The target is a response regulator from Blautia.

Target sequence: MIAALYDENAGERRQLADYLKQCGREELRTVKVIPFESHVEFCKAVRDRVENFDLLVVAQDGTFSLEVMDMLRQYTTEMKIFWFSDLDFSVRSYSYGTLWFGKKPVDLQAMRKAFKRVIQCECLPKTGL

Starting binder sequence: MTRKERRQLAFYALTGMAFDEADNYEGDGPYTESDLNEIMKRVREKYEEIFGAIDSEYFDKFAKAFIEFVLRQ

In silico complex, binder last:
């Protein structure tokens, strides 16, 4: 599994990456995390498919994350998204096809719940929707 | 956006709604089948508000799979 992680806060970005890797170990999945501090580089990497990303993690504060979500869904519909925000975008997140929305702060248990949805999603029928 | 692409996004949203609704369901014990049926009713209502009508045959399959998954936990 390859995850792209966008968060401008270096400490938080490192912590979220560590959480993702820990969840991968617990679920017996290798997780490669590619960090981004810049929305320009993050969105460009997704658009250009510089990696075969399975998961996009958007963890930037504020309303600018809405513009990032718009761009991501113009570039990909098949990649799963986790969205963590200081603002409550829980209802709006559904219209972007977000698999998990969480309000900050993000702890390991929240990441465990989010990560299990990736696995759970594989068990649900998609055909006929 | 293509029909296939719209279905993919809708599937992620439906999955998220189902698990969010279950997580937010009032109750302190394990889910009963009755709880999960109520959860799926609420999920369908939320989904249709955003995405329009969902095929009933498909939704029944999705709901059965979700309920089975949750009860096996």
């Amino acid at each position: 599994m390859i995850a792209a992680l966008y968060d401008e806060n270096a400490g938080e970005r490192r912590q979220l990456a560590d959480y993702l890797k820990q969840c991968g170990r617990e679920e017996l999945r290798t997780v490669k995390v590619i960090p981004f501090e810049s929305h320009v580089e993050f969105c460009k990497a997704v658009r250009d498919r510089v990696e075969n990303f399975d998961l996009l993690v958007v963890a930037q504060d504020g309303t600018f994350s809405l513009e990032v979500m718009d761009m991501l869904r113009q570039y990909t519909t098949e990649m799963k998204i986790f969205w963590f925000s200081d603002l409550d975008f829980s209802v709006r997140s559904y219209s972007y096809g977000t698999l998990w929305f969480g309000k900050k702060p993000v702890d390991l248990q929240a990441m465990r719940k989010a990560f299990k949805r990736v696995i759970q999603c594989e068990c649900l029928p998609k055909t006929g929707l | 956006m293509t029909r296939k692409e719209r279905r993919q996004l809708a599937f992620y949203a439906l999955t998220g709604m189902a698990f969010d609704e279950a997580d937010n369901y009032e109750g302190d014990g394990p889910y009963t089948e009755s709880d999960l049926n109520e959860i799926m009713k609420r999920v369908r209502e939320k989904y249709e508000e955003i995405f329009g009508a969902i095929d009933s045959e498909y939704f029944d399959k999705f709901a059965k799979a979700f309920i089975e998954f949750v009860l096996r936990q």

All structures here were computed, and every statement about binding comes from a prediction of the interface, not a measurement.

Trial 1 made F11P+A13P+M17Y in the starting design, and the result was expected to be a much weaker binder. Originally, F11 lay against the target's C121, L124 and K126, while A13 and M17 touched its Y94. The variant could not be placed reliably on the target. Proline lacks the backbone NH that a helix needs, so the prolines may have disrupted the binder's first helix.

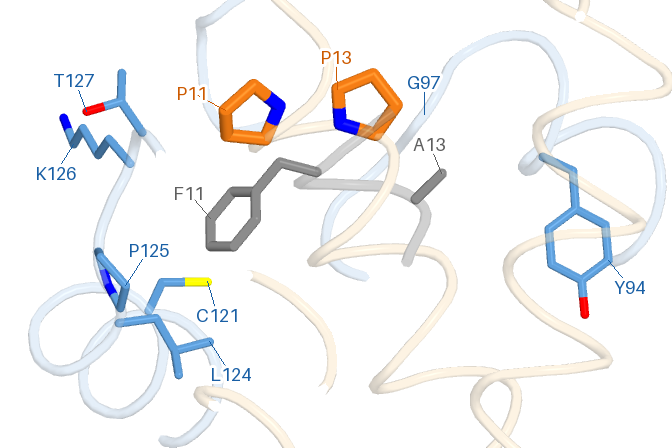
F11P and A13P near the target's Y94, C121, L124 and K126, with old side chains in gray, new ones in orange and target residues in blue. The close-ups each come from a single predicted structure, whose polar contacts are dashed; the text follows the consensus of the predictions, so the two can differ.

Trial 2, Q8E+L9T+Y58E, gave an expected weaker binder. E8 exchanged a hydrogen bond to the target's K126 for one to T77, but brought its negative charge close to the target's E78. The shorter T9 only grazed R73 and T77. In the third helix, Y58 had run along the target's P125 to L129 and hydrogen-bonded to the P125 backbone, whereas E58 reached only G128 and L129. Both charge repulsion and lost packing could have contributed.

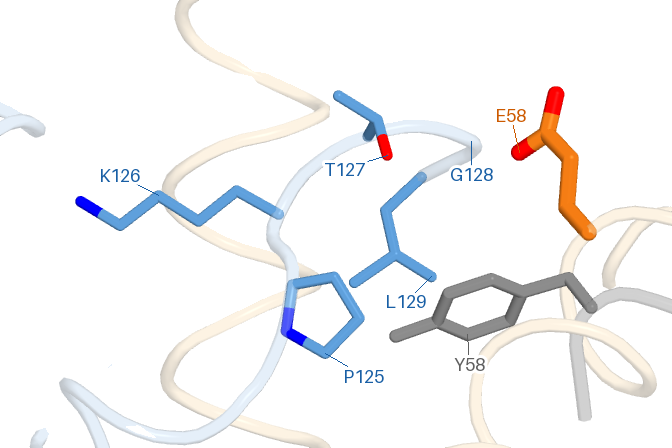
Y58E beside the target's P125 to L129.

With F19L+D20Y, trial 3 was expected to bind much more weakly. L19 stayed against the target's R117 and Q120 but no longer reached L124. D20 had formed a salt bridge with R117 and a hydrogen bond with the target's Y94, and the bulky, neutral Y20 made neither. A short acidic side chain appeared to suit that spot, although the change at 19 could have shared the blame.

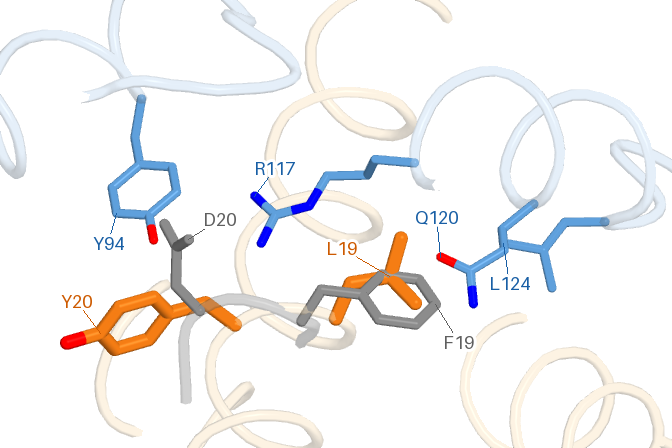
F19L and D20Y with the target's Y94, R117, Q120 and L124.

Trial 4 introduced F11R+Y12N+M17I and was expected to be a weaker binder. R11 hydrogen-bonded to the backbone of the target's P125 but gave up the phenylalanine's packing. Y12 had touched the target's E78, K80, G97 and C121 and bonded to the E78 backbone; N12 kept only G97 and bonded to the T77 backbone instead. I17 still met Y94. The new polar contacts apparently did not make up for the lost packing.

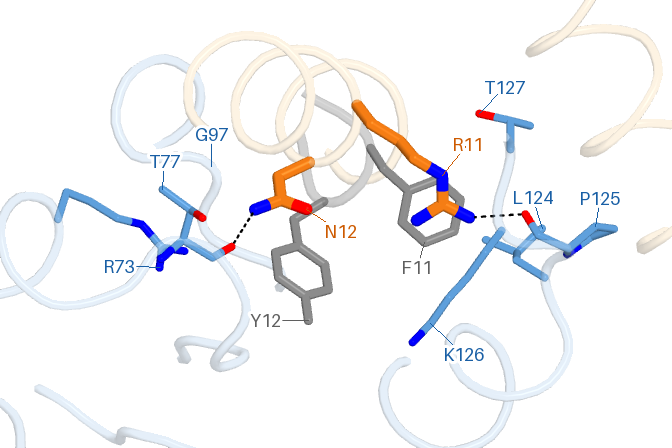
Y12N and F11R near the target's T77, G97, L124 and P125.

F11Y+A13L+D20L, in trial 5, produced an expected much weaker binder. No dependable bound arrangement emerged, so the new contacts were unknown. Leucine could not reproduce D20's polar bonds to the target's Y94 and R117, L13 added bulk beside Y94, and Y11 added a hydroxyl to a ring that had lain against L124. Their effects could not be separated.

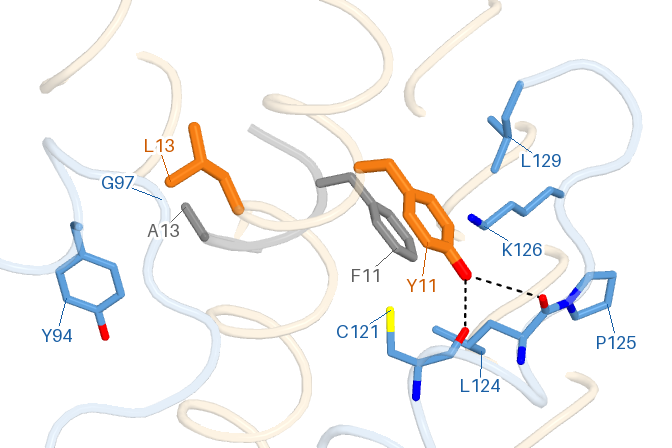
F11Y and A13L near the target's Y94, C121, L124 and K126.

Trial 6 combined L9I+A65N, which was expected to be a stronger binder and became the working design. I9 touched the target's R73 and T77, as leucine had, and N65 touched P125, as alanine had. Elsewhere, the binder's second helix gained contacts, with K46 against the target's Y94 and F51 against Y94 and S95, while Q8 lost its bond to K126. A small shift in fit may have helped, but the contacts at the substituted positions did not explain the gain.

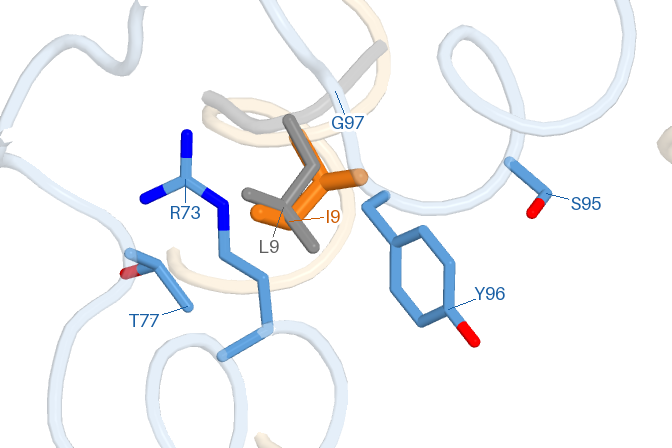
L9I beside the target's R73 and T77.

In trial 7, E5T+Y58A was expected to make a much weaker binder than the new working design. T5 retained the contact with the target's T77. Y58, which in this design rested on the target's T127, became an alanine touching L129. Losing a large ring beside the target's C-terminal loop was the likelier cause, though the change at 5 was not tested alone.

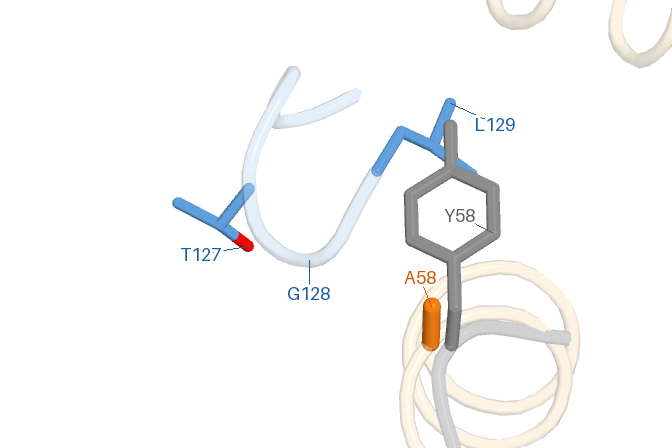
Y58A beside the target's T127, G128 and L129.

Trial 8, F11N+I50R, was also expected to bind more weakly. N11 left the target's C121, L124 and K126 for T127, bonding to its backbone. I50 had leaned on the target's Y94 and S95; R50 touched V91 and hydrogen-bonded to S95, but approached the positively charged R92. Trading hydrophobic contact for polar groups, one of them near a like charge, probably cost more than it returned.

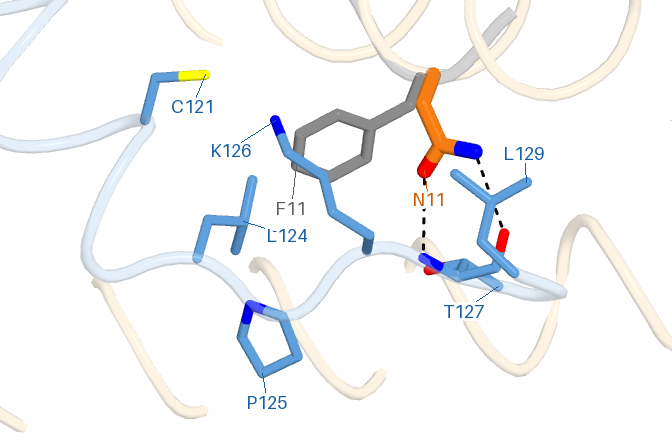
F11N near the target's C121, L124, K126 and T127.

For trial 9, the substitutions were F11L+A13Q+D20E, and a much weaker binder was expected. L11 held no consistent contact with the target, suggesting that being hydrophobic was not enough at this position. Q13 gained a hydrogen bond to the backbone of the target's Y94. E20 kept the bond to Y94 but lost the salt bridge with R117, so the length of the acid seemed to matter as well as its charge.

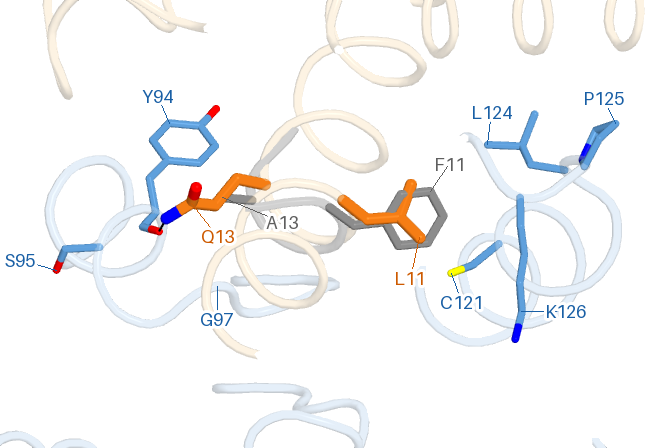
F11L and A13Q near the target's Y94, C121, L124 and K126.

Trial 10 tested E5Q+F11W+A13T and was expected to bind about as well as the working design, which was retained. Q5 stayed on the target's T77. W11 preserved the phenylalanine's contacts, extended to T127 and L129, and bonded to the P125 backbone, while T13 touched Y94 and bonded to its backbone. However, the binder's T15 lost the target's L99 and C121. A larger ring evidently could fit at 11, but with no net benefit.

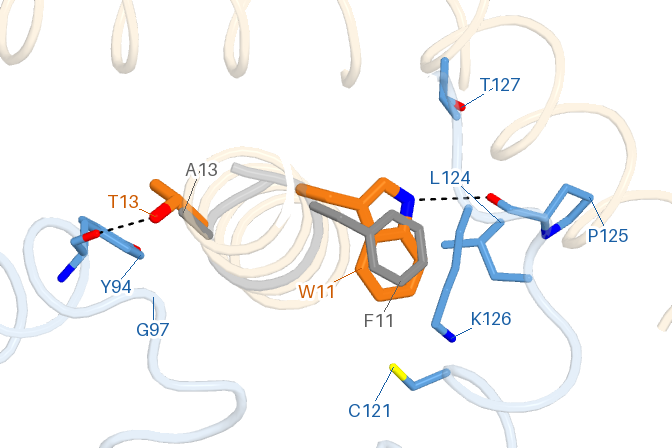
F11W and A13T near the target's Y94, L124, P125 and T127.

F19Y+F62E made trial 11 an expected much weaker binder. Y19 added a hydrogen bond to the target's Q120 and kept R117, but lost L124, as leucine had in trial 3. Position 62 touched the target only lightly before and after. The contacts hardly accounted for so large a drop; a charge replacing a hydrophobic ring may also have unsettled the binder's own fold.

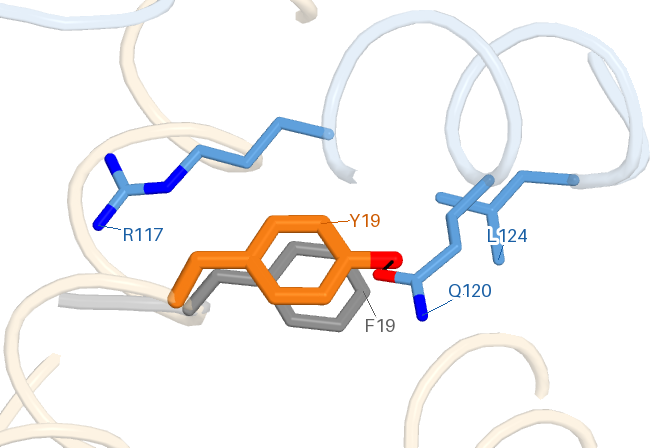
F19Y beside the target's R117, Q120 and L124.

Trial 12 brought in R7K+G16A+F69Y, giving an expected stronger binder that was carried forward as the working design. K7 still touched the target's L129, and Y69 kept the contacts with Q120, C123 and L124. G16 had made a backbone hydrogen bond to the target's R117, whereas A16 placed its methyl group against Y94 and L99. The binder's F62 also settled against L124. Alanine plausibly filled a small hydrophobic gap and steadied the helix, but no variant isolated its contribution.

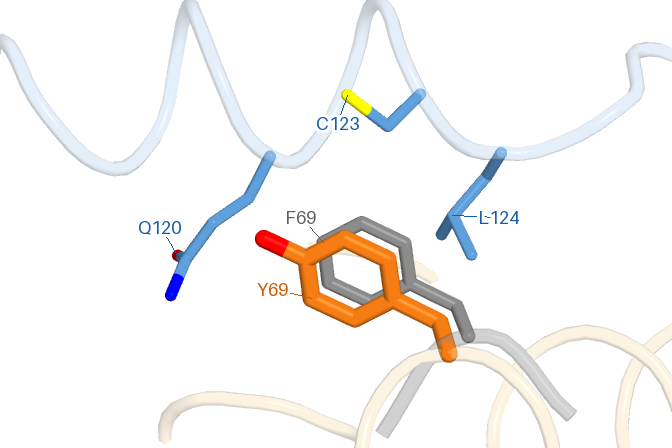
F69Y beside the target's Q120, C123 and L124.

In trial 13, F51I+N65K+F66L was expected to yield a weaker binder than this updated design. I51 still met the target's Y94 and S95, K65 still met P125, and L66 made firmer contact with L124 than phenylalanine had. Nearby, the binder's K46 lost Y94 and I50 lost S95. The substituted sites offered little explanation, although the smaller side chains at 51 and 66 may have changed how the binder's helices fitted together.

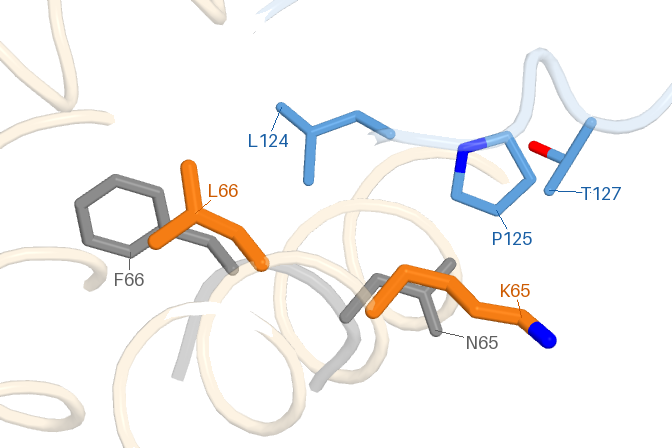
N65K and F66L near the target's L124, P125 and T127.

Trial 14 carried Y12W+Y47F+Y58N, for an expected weaker binder. W12 kept the target's K80 and G97, lost E78 and C121, and moved its backbone hydrogen bond to T77. F47 merely brushed L129. N58 had no lasting target contact, where the tyrosine had covered G128 and L129. As in trials 2 and 7, the decline was consistent with a need for the ring at 58.

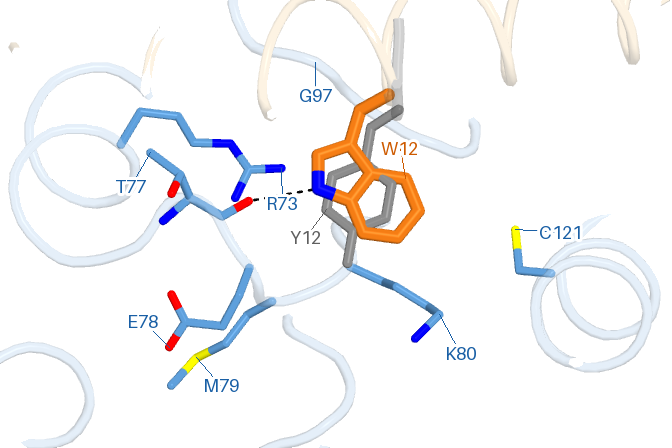
Y12W among the target's T77, E78, K80, G97 and C121.

With E5Q+N65A, trial 15 was expected to be neither a stronger nor a weaker binder, and was not adopted. Q5 and A65 kept the contacts with the target's T77 and P125, respectively. The binder's Y58 gained a bond to the P125 backbone, while F51 lost Y94 and S95. Restoring alanine at no apparent cost suggested that the asparagine at 65 was not essential.

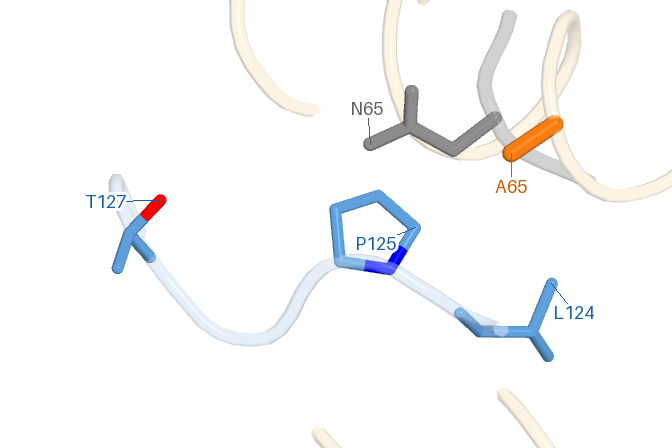
N65A near the target's L124, P125 and T127.

Trial 16, I9L+Y12L+I50V, likewise left expected binding about level, and the working design stood. L9 only skimmed the target's R73 and T77, L12 retained just G97, and V50 kept S95 but not Y94. The binder's D20 gained packing against Y94. The contacts did not explain why these losses cost so little, but the result implied that Y12's broad footprint and its bond to the target's E78 backbone were dispensable here.

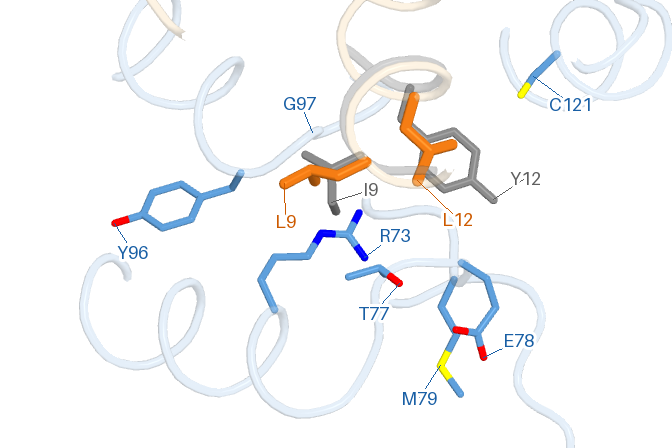
Y12L and I9L near the target's R73, T77, E78 and G97.

After I9S+F11W+N65Y in trial 17, the design was expected to be a much weaker binder. S9 kept the target's T77 but lost R73. W11 held the phenylalanine's contacts and added L129, and Y65 remained against P125. The binder's T15 lost L99 and L124. Since tryptophan had been tolerated in trial 10, the small polar residue at 9 or the bulky one at 65 seemed more suspect, though the surrounding sequence differed.

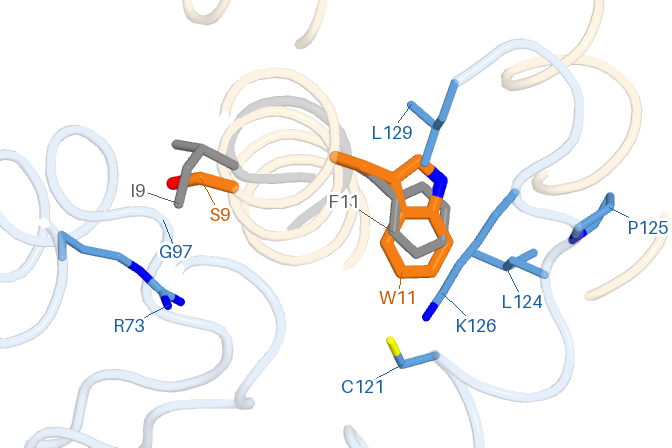
F11W and I9S near the target's R73, C121, L124 and L129.

Trial 18 paired T15I+D20N and was expected to be a weaker binder. T15 had sat among the target's L99, C121 and L124; the larger I15 touched only L99, and the binder's F11 lost C121. N20 hydrogen-bonded to the target's Y94 and R117 but, being neutral, could not form the salt bridge. Crowding at 15, the missing charge at 20, or both could have been responsible.

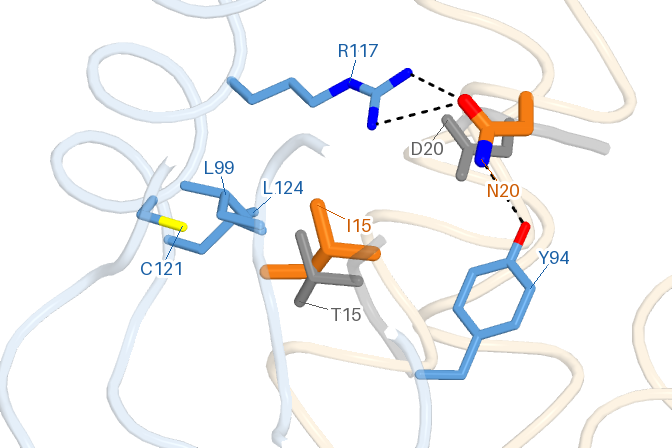
T15I and D20N with the target's Y94, L99, R117, C121 and L124.

The best design overall came from trial 12 and carried R7K+L9I+G16A+A65N+F69Y. It was expected to be a much stronger binder than the starting design, and its interface was modelled with confidence.

Final binder sequence: MTRKERKQIAFYALTAMAFDEADNYEGDGPYTESDLNEIMKRVREKYEEIFGAIDSEYFDKFAKNFIEYVLRQ

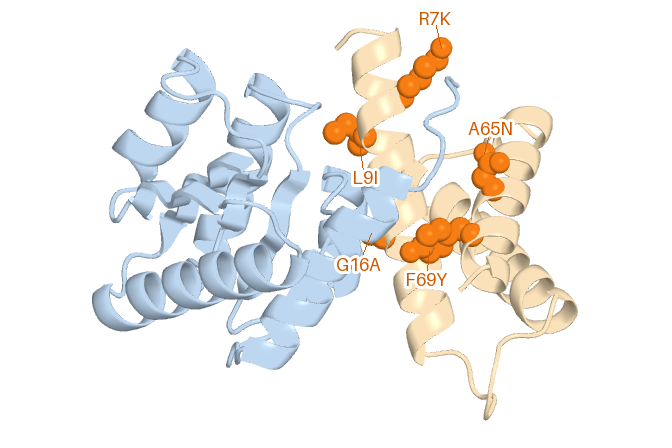
The whole final complex, with the target in pale blue, the binder in pale orange and the side chains that differ from the start as orange spheres.

Because substitutions came in groups, the preference at any one position was an inference. The predictions favored a first helix that fitted closely over the target's Y94, L99, C121 and L124, with phenylalanine at binder positions 11 and 19, a compact threonine at 15 and alanine at 16. Tryptophan could substitute at 11 in one setting. They also favored aspartate at 20, bridging the target's Y94 and R117, with the binder's D23 pairing with R117 as well. Every variant that replaced D20 was expected to be a weaker binder, even those with glutamate or asparagine.

Around this center, the predictions favored isoleucine or leucine at binder position 9 near the target's R73 and T77, hydrophobic side chains at 50 and 51 by Y94 and S95, tyrosine at 58 along the C-terminal loop, and aromatic rings at 62 and 69 against L124. Binder positions 5, 12 and 65 had some latitude, accepting glutamine, leucine and alanine, respectively. The predictions argued against prolines in the first helix, like charges beside the target's E78 or R92, and giving up well-placed hydrophobic contacts for extra hydrogen bonds.